Biochemist: The target is NAD(P)H dehydrogenase subunit J from a Dehalococcoidia bacterium, possibly just one domain of it: MTRIVPLDTRTVADRLESALPGSVEAWSPNDIRIRLDRLVEVARFLKTTPGLDFDYLVSVTAVDYYPHFFELVYHLVSMRHHHSLILKVRTPDRERVVVPSLIGVWRSAELQELEIYDLMGLIFAGHPELRRIFLWDEFRGYPLRKDYVEEIIPLPLPAEPAEPLG

The starting binder is an antibody Fv: VH: EVKLHQSGAELVNPGASVKISCKAPGYSSTSAYVEWVKQRPGHGLEWIGEINPTTGSTNYNEKFKDKATFTADTSSNTAYMQLSSLTSDDSAVYYCAKDDFQYWGQGTTVTVSS VL: DIELTQSPSSMYASLGERVTITCKASQDIHDEVNWFQQKPGKSPKTLIYHLDNLADGVPSRFSGSGSGQDYSLIISSLEFEDMGIYYCLQSFVKPRTFGGGTKLELK

Modelled complex:
Amino acid sequence: MTRIVPLDTRTVADRLESALPGSVEAWSPNDIRIRLDRLVEVARFLKTTPGLDFDYLVSVTAVDYYPHFFELVYHLVSMRHHHSLILKVRTPDRERVVVPSLIGVWRSAELQELEIYDLMGLIFAGHPELRRIFLWDEFRGYPLRKDYVEEIIPLPLPAEPAEPLG
Amino acid sequence: EVKLHQSGAELVNPGASVKISCKAPGYSSTSAYVEWVKQRPGHGLEWIGEINPTTGSTNYNEKFKDKATFTADTSSNTAYMQLSSLTSDDSAVYYCAKDDFQYWGQGTTVTVSS
Amino acid sequence: DIELTQSPSSMYASLGERVTITCKASQDIHDEVNWFQQKPGKSPKTLIYHLDNLADGVPSRFSGSGSGQDYSLIISSLEFEDMGIYYCLQSFVKPRTFGGGTKLELK
Repeated sequence: MTRIVPLDTRTVADRLESALPGSVEAWSPNDIRIRLDRLVEVARFLKTTPGLDFDYLVSVTAVDYYPHFFELVYHLVSMRHHHSLILKVRTPDRERVVVPSLIGVWRSAELQELEIYDLMGLIFAGHPELRRIFLWDEFRGYPLRKDYVEEIIPLPLPAEPAEPLG
Repeated sequence: EVKLHQSGAELVNPGASVKISCKAPGYSSTSAYVEWVKQRPGHGLEWIGEINPTTGSTNYNEKFKDKATFTADTSSNTAYMQLSSLTSDDSAVYYCAKDDFQYWGQGTTVTVSS
Repeated sequence: DIELTQSPSSMYASLGERVTITCKASQDIHDEVNWFQQKPGKSPKTLIYHLDNLADGVPSRFSGSGSGQDYSLIISSLEFEDMGIYYCLQSFVKPRTFGGGTKLELK
């Protein structure tokens, strides 16, 4: 049985600062938080650097830290080295928030970014077809936000989703 | 333990300015920011703010935005804090820290005389 | 700003005693708390970072716990060298804020 072992975050943060100075906002034993405007650079570095080789984006989730900001959590794995890393970014506020898309680094980001857009309202810059995939286009608001208020009007029966991603 | 090296104690007149330096050792830190902290005698610790020496980006505690100015020189691994328009309330020990406060400077005592 | 209220502000304790120092935040800080020790004439020293992680070289008698707005530093068996002032810090939102401190003295 091959275990996936968390890579030492202090070591990874040091490598990031050596290669991409100023990119690390904070670190802990469990994760590294980086600047939002350095996200694509950091993602490419983690994917392509020998010894890191994070070739698999397991998941992207958004956490609503109402009333302050959203935090995106990226779970990365190297299938080659059997190691993992948690990477985080914070948005500057909770309004119309733009986050760089990572579709150009990991294809698996495409659908997960759509999911977050649909339910939480984060905009992924560079995503080729940002659209709702669970809710219909006229649905008002983003139901997984902590300040979401449900309207009286009943939700219509689900329409079959449009074929995603042309 | 690794420590940051701060400039020496300052005795200054009211209304003057002082510039405190904070030099990191010859190896890099895991955090991009240098933190600045104030401690007055008999008082606790107050966060003044931080600077990313590489990008020049700063975050100031609103309380200190008109008092403190951060700069940095990446070629010498040195961050600076300038305190302006000094009053007796500015008499304190000032610390720098890095790596989410895991490394602290030894402190710089500023005394504002009358 | 998030206010941190430390309790007690000062205390006396005996060698070998279990000591608990609390830090209450004015809002949820999501485990982003650090603890520091400061001895007279010295700079602060990090004891605990990110809730419950022991800093390098810190004895295992120190631990951190808590969630939400309520956090604690625990010394399982007090030693003479543990005398000093203890501070909490929240780093969840800026400005970063410290608690008022807890002075720990030998009984």

With residues numbered sequentially along each chain, where does it sit?

Structural biologist: The heavy chain meets a helix bearing the target's Arg10, Ala13 and Asp14, a loop containing Pro21 and Gly22, and the strand through Glu25 and Trp27. The light chain reaches Ser28, Pro29 and a patch of Tyr65, His68, Phe69 and Arg90. All these structures, and every effect on binding, are computed rather than measured.

Biochemist: Each trial is compared with the parent, the best design so far. The first mutation is heavy-chain T54N, in CDR-H2, where threonine rests on the target's Pro21 and Gly22.

Structural biologist: It is predicted to bind better and joins the parent. Asn54 lies against Pro21, and light-chain Tyr49 picks up the target's Trp27. An amide may suit this loop better than a branched threonine, though the contacts don't show why.

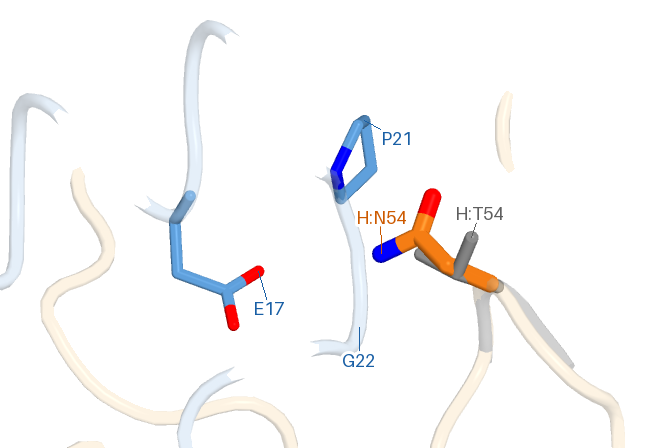
Heavy-chain T54N near Glu17, Pro21 and Gly22, with the old side chain gray, the new one orange and target residues blue. Throughout, dashed lines are the polar contacts of just the one model drawn; the text goes by what most predictions agree on, which may be fewer bonds.

Biochemist: Light-chain His30, in CDR-L1, lies against the target's Tyr65. What does H30L do?

Structural biologist: Predicted binding is much weaker, and no reliable pose emerges, so histidine stays. Its flat, polar ring may pair with tyrosine in a way leucine cannot.

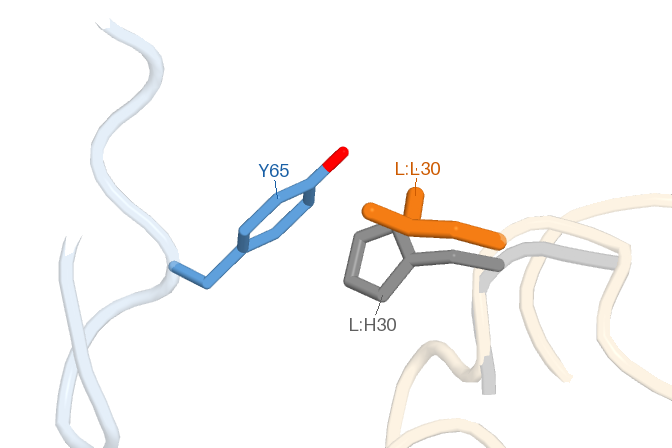
Light-chain H30L beside the target's Tyr65.

Biochemist: In CDR-H1, heavy-chain Tyr33 both touches and hydrogen-bonds to the target's Glu25. How does Y33F fare?

Structural biologist: It comes out behind in the prediction. Phe33 still touches Glu25 but has no hydroxyl to offer the carboxylate, which is the likely cost. A new hydrogen bond from heavy-chain Ser57 to the target's Arg35 doesn't compensate, and tyrosine remains.

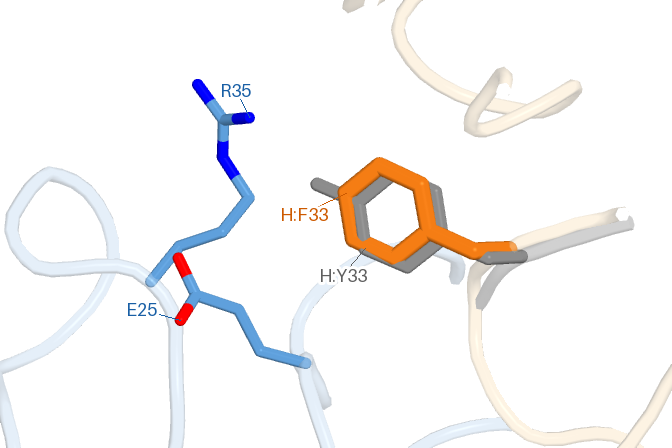
Heavy-chain Y33F with the target's Glu25 and Arg35.

Biochemist: What about light-chain V93S, in CDR-L3? The valine sits against the target's His68.

Structural biologist: That variant is predicted to bind far worse and is dropped. Its placement is too uncertain to read contacts from, but a small, polar serine probably gives up nonpolar packing against the ring.

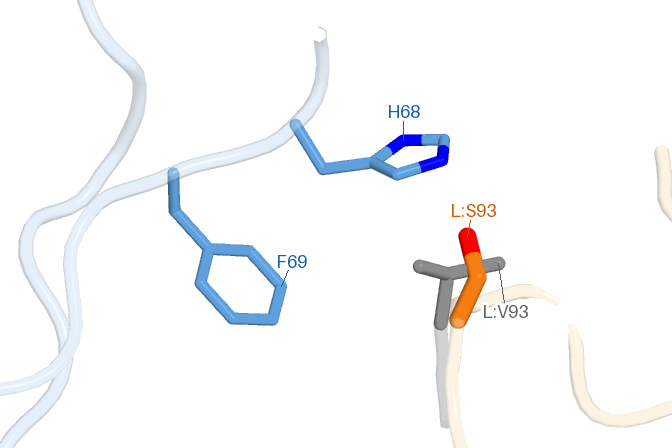
Light-chain V93S, laid onto the parent's pose, near the target's His68 and Phe69.

Biochemist: Light-chain Tyr49, a framework residue, covers the target's Trp27 and Pro29. Does Y49Q matter?

Structural biologist: Predicted binding is about the same, so the parent stands. Gln49 makes no lasting contact, while heavy-chain Thr30 loses the target's Asp14, and heavy-chain Ala32 loses Gly22 and its backbone hydrogen bond to Val24. The contacts don't explain why this costs so little.

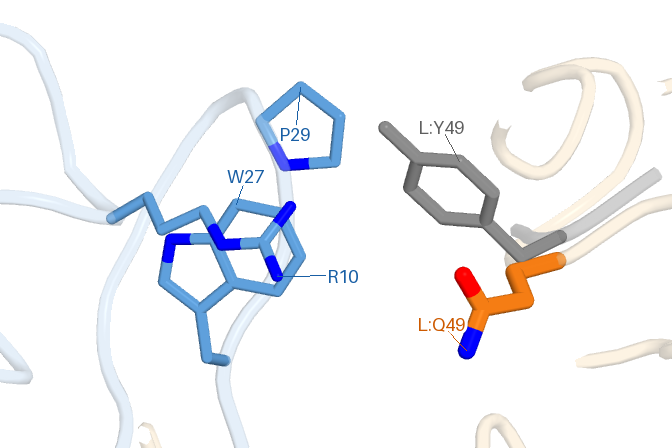
Light-chain Y49Q with the target's Arg10, Trp27 and Pro29.

Biochemist: Heavy-chain Ser57, in CDR-H2, only grazes the target's Arg35. What happens with S57H?

Structural biologist: It falls far behind in the prediction, with no dependable pose, and is set aside. Perhaps the bulky ring doesn't fit beside the arginine.

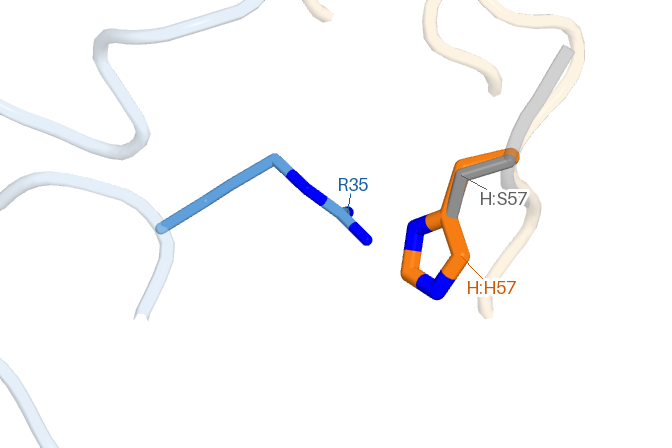
Heavy-chain S57H beside the target's Arg35.

Biochemist: Then heavy-chain T30S, in CDR-H1, where the parent's threonine leans on the target's Arg10 and Asp14?

Structural biologist: Predicted binding is stronger, and the mutation is carried forward. Ser30 nestles against Ala13, Asp14 and Trp27 and hydrogen-bonds to the tryptophan. Shedding a methyl group may let it settle between helix and strand while keeping a hydroxyl.

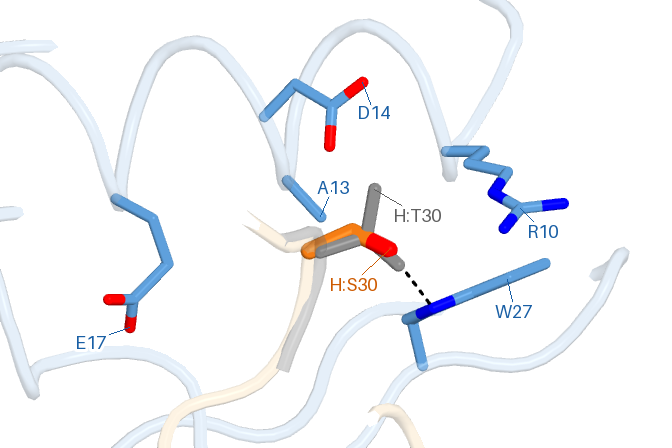
Heavy-chain T30S among the target's Arg10, Ala13, Asp14, Glu17 and Trp27.

Biochemist: Heavy-chain Asp100, in CDR-H3, has no consistent contact with the target. What does D100Q give?

Structural biologist: It is predicted to bind much better and becomes the parent. Gln100 packs against the target's Ala26 and Trp27 and hydrogen-bonds to the Trp27 backbone, while light-chain His50 loses its bond to that backbone. Heavy-chain Asp99 gains a hydrogen bond to Trp27, and light-chain Lys94 a salt bridge to Glu25. The longer, neutral amide probably reaches a strand that aspartate could not, and removing a negative charge near Glu25 may also help.

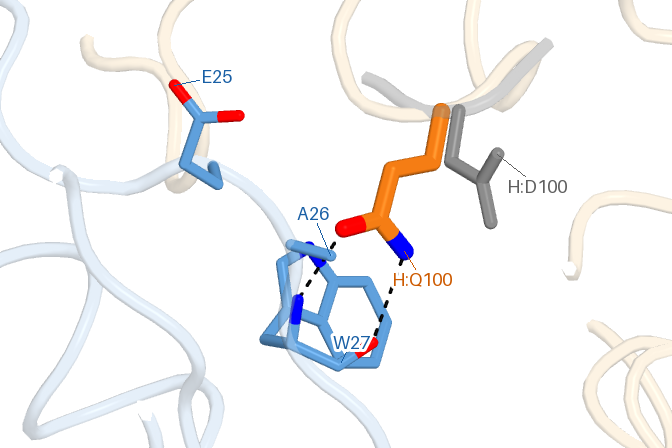
Heavy-chain D100Q alongside the target's Glu25, Ala26 and Trp27.

Biochemist: Back in CDR-H1, heavy-chain Ser29 brushes the target's Asp14 and Glu17. How about S29Y?

Structural biologist: The prediction is essentially level, and it isn't adopted. Tyr29 skims the same residues, suggesting that the ring finds little to grip. The salt bridge from light-chain Lys94 to Glu25 disappears without evident cost.

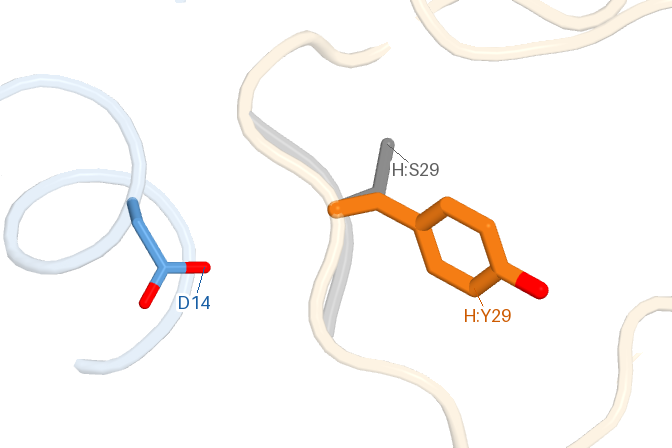
Heavy-chain S29Y near the target's Asp14.

Biochemist: And the same substitution next door, heavy-chain S30Y? That serine now touches the target's Ala13 and Trp27.

Structural biologist: Predicted binding is weaker, so Ser30 stays. Tyr30 meets Arg10, Asp14 and Trp27 but not Ala13, and the light-chain Lys94 salt bridge goes again. With serine ahead of both threonine and tyrosine, this spot seems to prefer a small side chain.

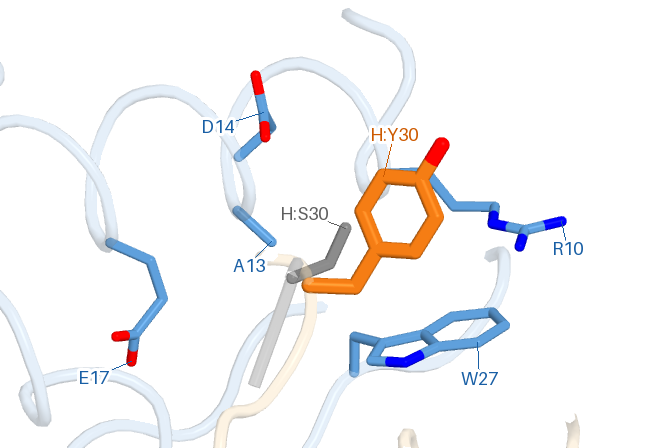
Heavy-chain S30Y among the target's Arg10, Ala13, Asp14, Glu17 and Trp27.

Biochemist: Light-chain Asn53, in CDR-L2, rests on the target's Pro29. What does N53S change?

Structural biologist: It comes out about even in the prediction, leaving the parent in place. The shorter serine hardly reaches Pro29, and light-chain Lys94 lets go of Glu25. Neither contact seems essential.

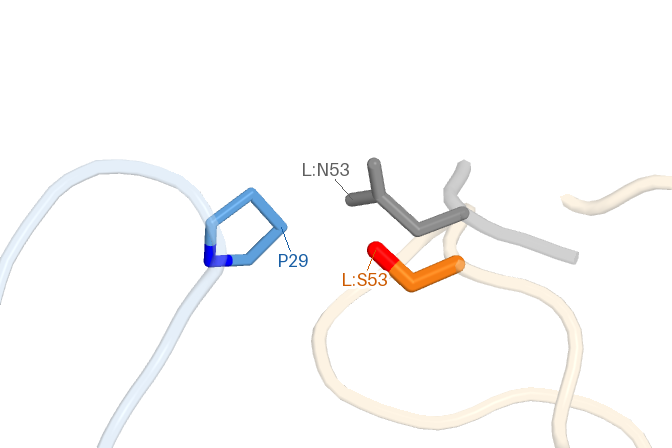
Light-chain N53S beside the target's Pro29.

Biochemist: In CDR-L3, light-chain Phe92 packs against the target's Tyr65, His68 and Phe69, and its backbone hydrogen-bonds to Arg90. What about F92L?

Structural biologist: It is predicted to bind much worse and is not kept. Leu92 retains those contacts, yet heavy-chain Ser30, Asn54 and Thr55 lose the target's Ala13, Gly22 and Arg35, respectively. My inference is that phenylalanine's ring fits the aromatic patch in a way that positions the whole Fv.

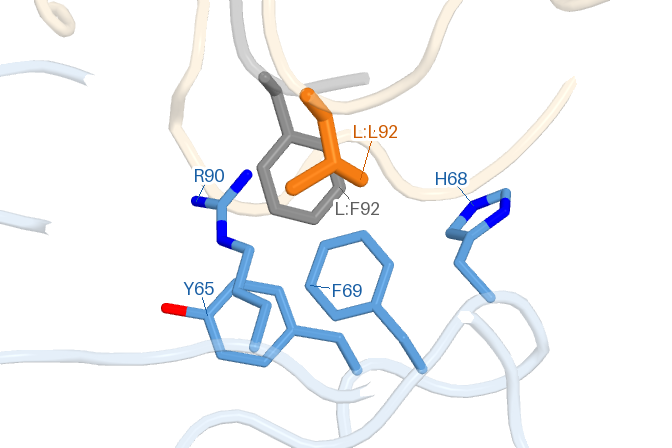
Light-chain F92L with the target's Tyr65, His68, Phe69 and Arg90.

Biochemist: Its neighbor, light-chain Val93, now touches the target's His68 and Phe69. How does V93M compare?

Structural biologist: Predicted binding is roughly unchanged, so valine remains. Met93 covers the same rings. Given the result with serine, nonpolar packing appears to matter more here than exact shape.

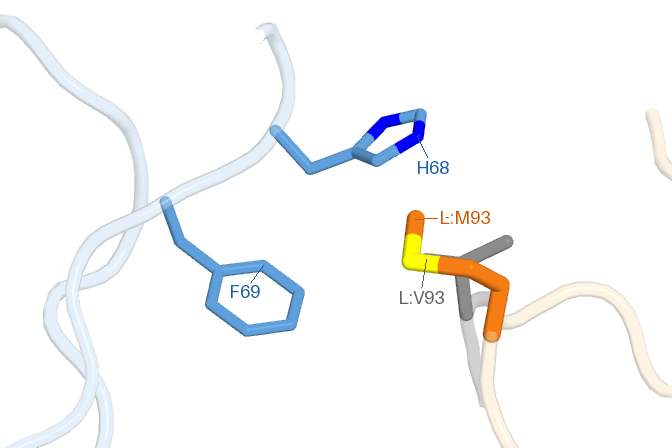
Light-chain V93M against the target's His68 and Phe69.

Biochemist: Heavy-chain Ser57 is still at the fringe of the target's Arg35. What does S57V do?

Structural biologist: It is predicted to bind about as well, and the parent holds. Val57 likewise just grazes Arg35. The hydroxyl thus looks dispensable, and histidine's trouble may have been its size.

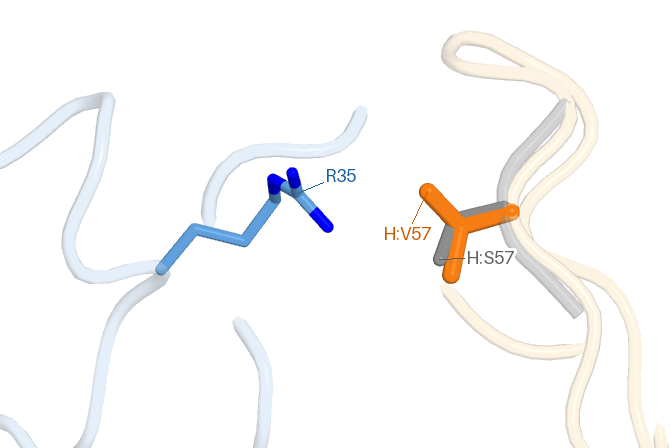
Heavy-chain S57V beside the target's Arg35.

Biochemist: And light-chain F92S, replacing the ring that lies against the target's Tyr65, His68 and Phe69?

Structural biologist: It comes out far behind in the prediction, so phenylalanine stays. Ser92 keeps only the backbone hydrogen bond to Arg90, and the same heavy-chain contacts vanish as with leucine. That bond alone apparently cannot stand in for the ring.

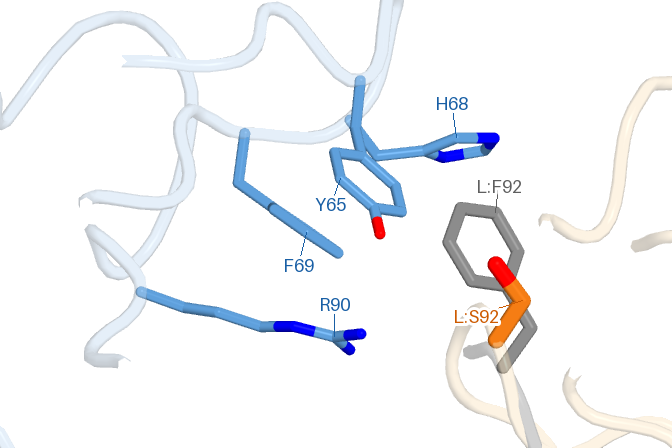
Light-chain F92S with the target's Tyr65, His68, Phe69 and Arg90.

Biochemist: Heavy-chain Asn54 currently lies on the target's Pro21 and Gly22. What comes of N54Q?

Structural biologist: Predicted binding hardly moves, and asparagine is retained. Gln54 touches the same residues, so the loop seems to accept an amide of either length.

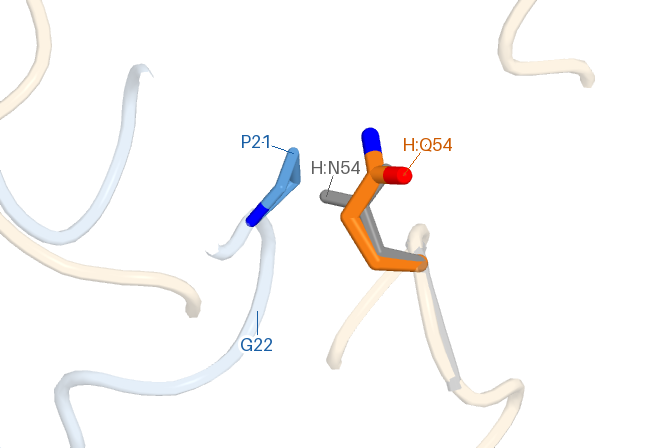
Heavy-chain N54Q against the target's Pro21 and Gly22.

Biochemist: Which design is best overall?

Structural biologist: The one with heavy-chain T30S+T54N+D100Q and the original light chain. It is predicted to bind far better than the start, with a confidently modelled interface.

Its sequence is: VH: EVKLHQSGAELVNPGASVKISCKAPGYSSSSAYVEWVKQRPGHGLEWIGEINPNTGSTNYNEKFKDKATFTADTSSNTAYMQLSSLTSDDSAVYYCAKDQFQYWGQGTTVTVSS VL: DIELTQSPSSMYASLGERVTITCKASQDIHDEVNWFQQKPGKSPKTLIYHLDNLADGVPSRFSGSGSGQDYSLIISSLEFEDMGIYYCLQSFVKPRTFGGGTKLELK

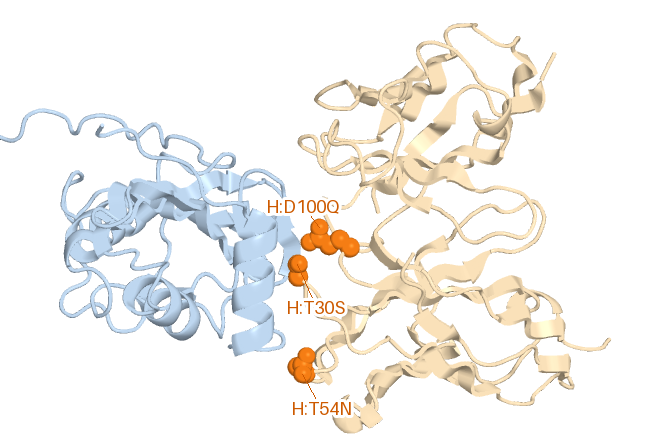
The final complex, with the target pale blue, the binder pale orange and the side chains that differ from the start as orange spheres.

Biochemist: So what does this target want from a binder?

Structural biologist: Along the target's Glu25 to Trp27 strand, the predictions favor glutamine at heavy-chain 100, reaching the backbone, and tyrosine at heavy-chain 33, offering its hydroxyl to Glu25. They also favor a small serine at heavy-chain 30, by Ala13 and Trp27, and an amide at heavy-chain 54, over Pro21 and Gly22. At the target's aromatic patch, they favor phenylalanine at light-chain 92, histidine at light-chain 30 and a nonpolar valine or methionine at light-chain 93.

The predictions argue against removing either of those light-chain rings, putting serine at light-chain 93, dropping the hydroxyl of heavy-chain Tyr33, or placing bulky rings at heavy-chain 30 or 57. Heavy-chain 29 and light-chain 49 and 53 tolerate the substitutions tried, with no predicted gain.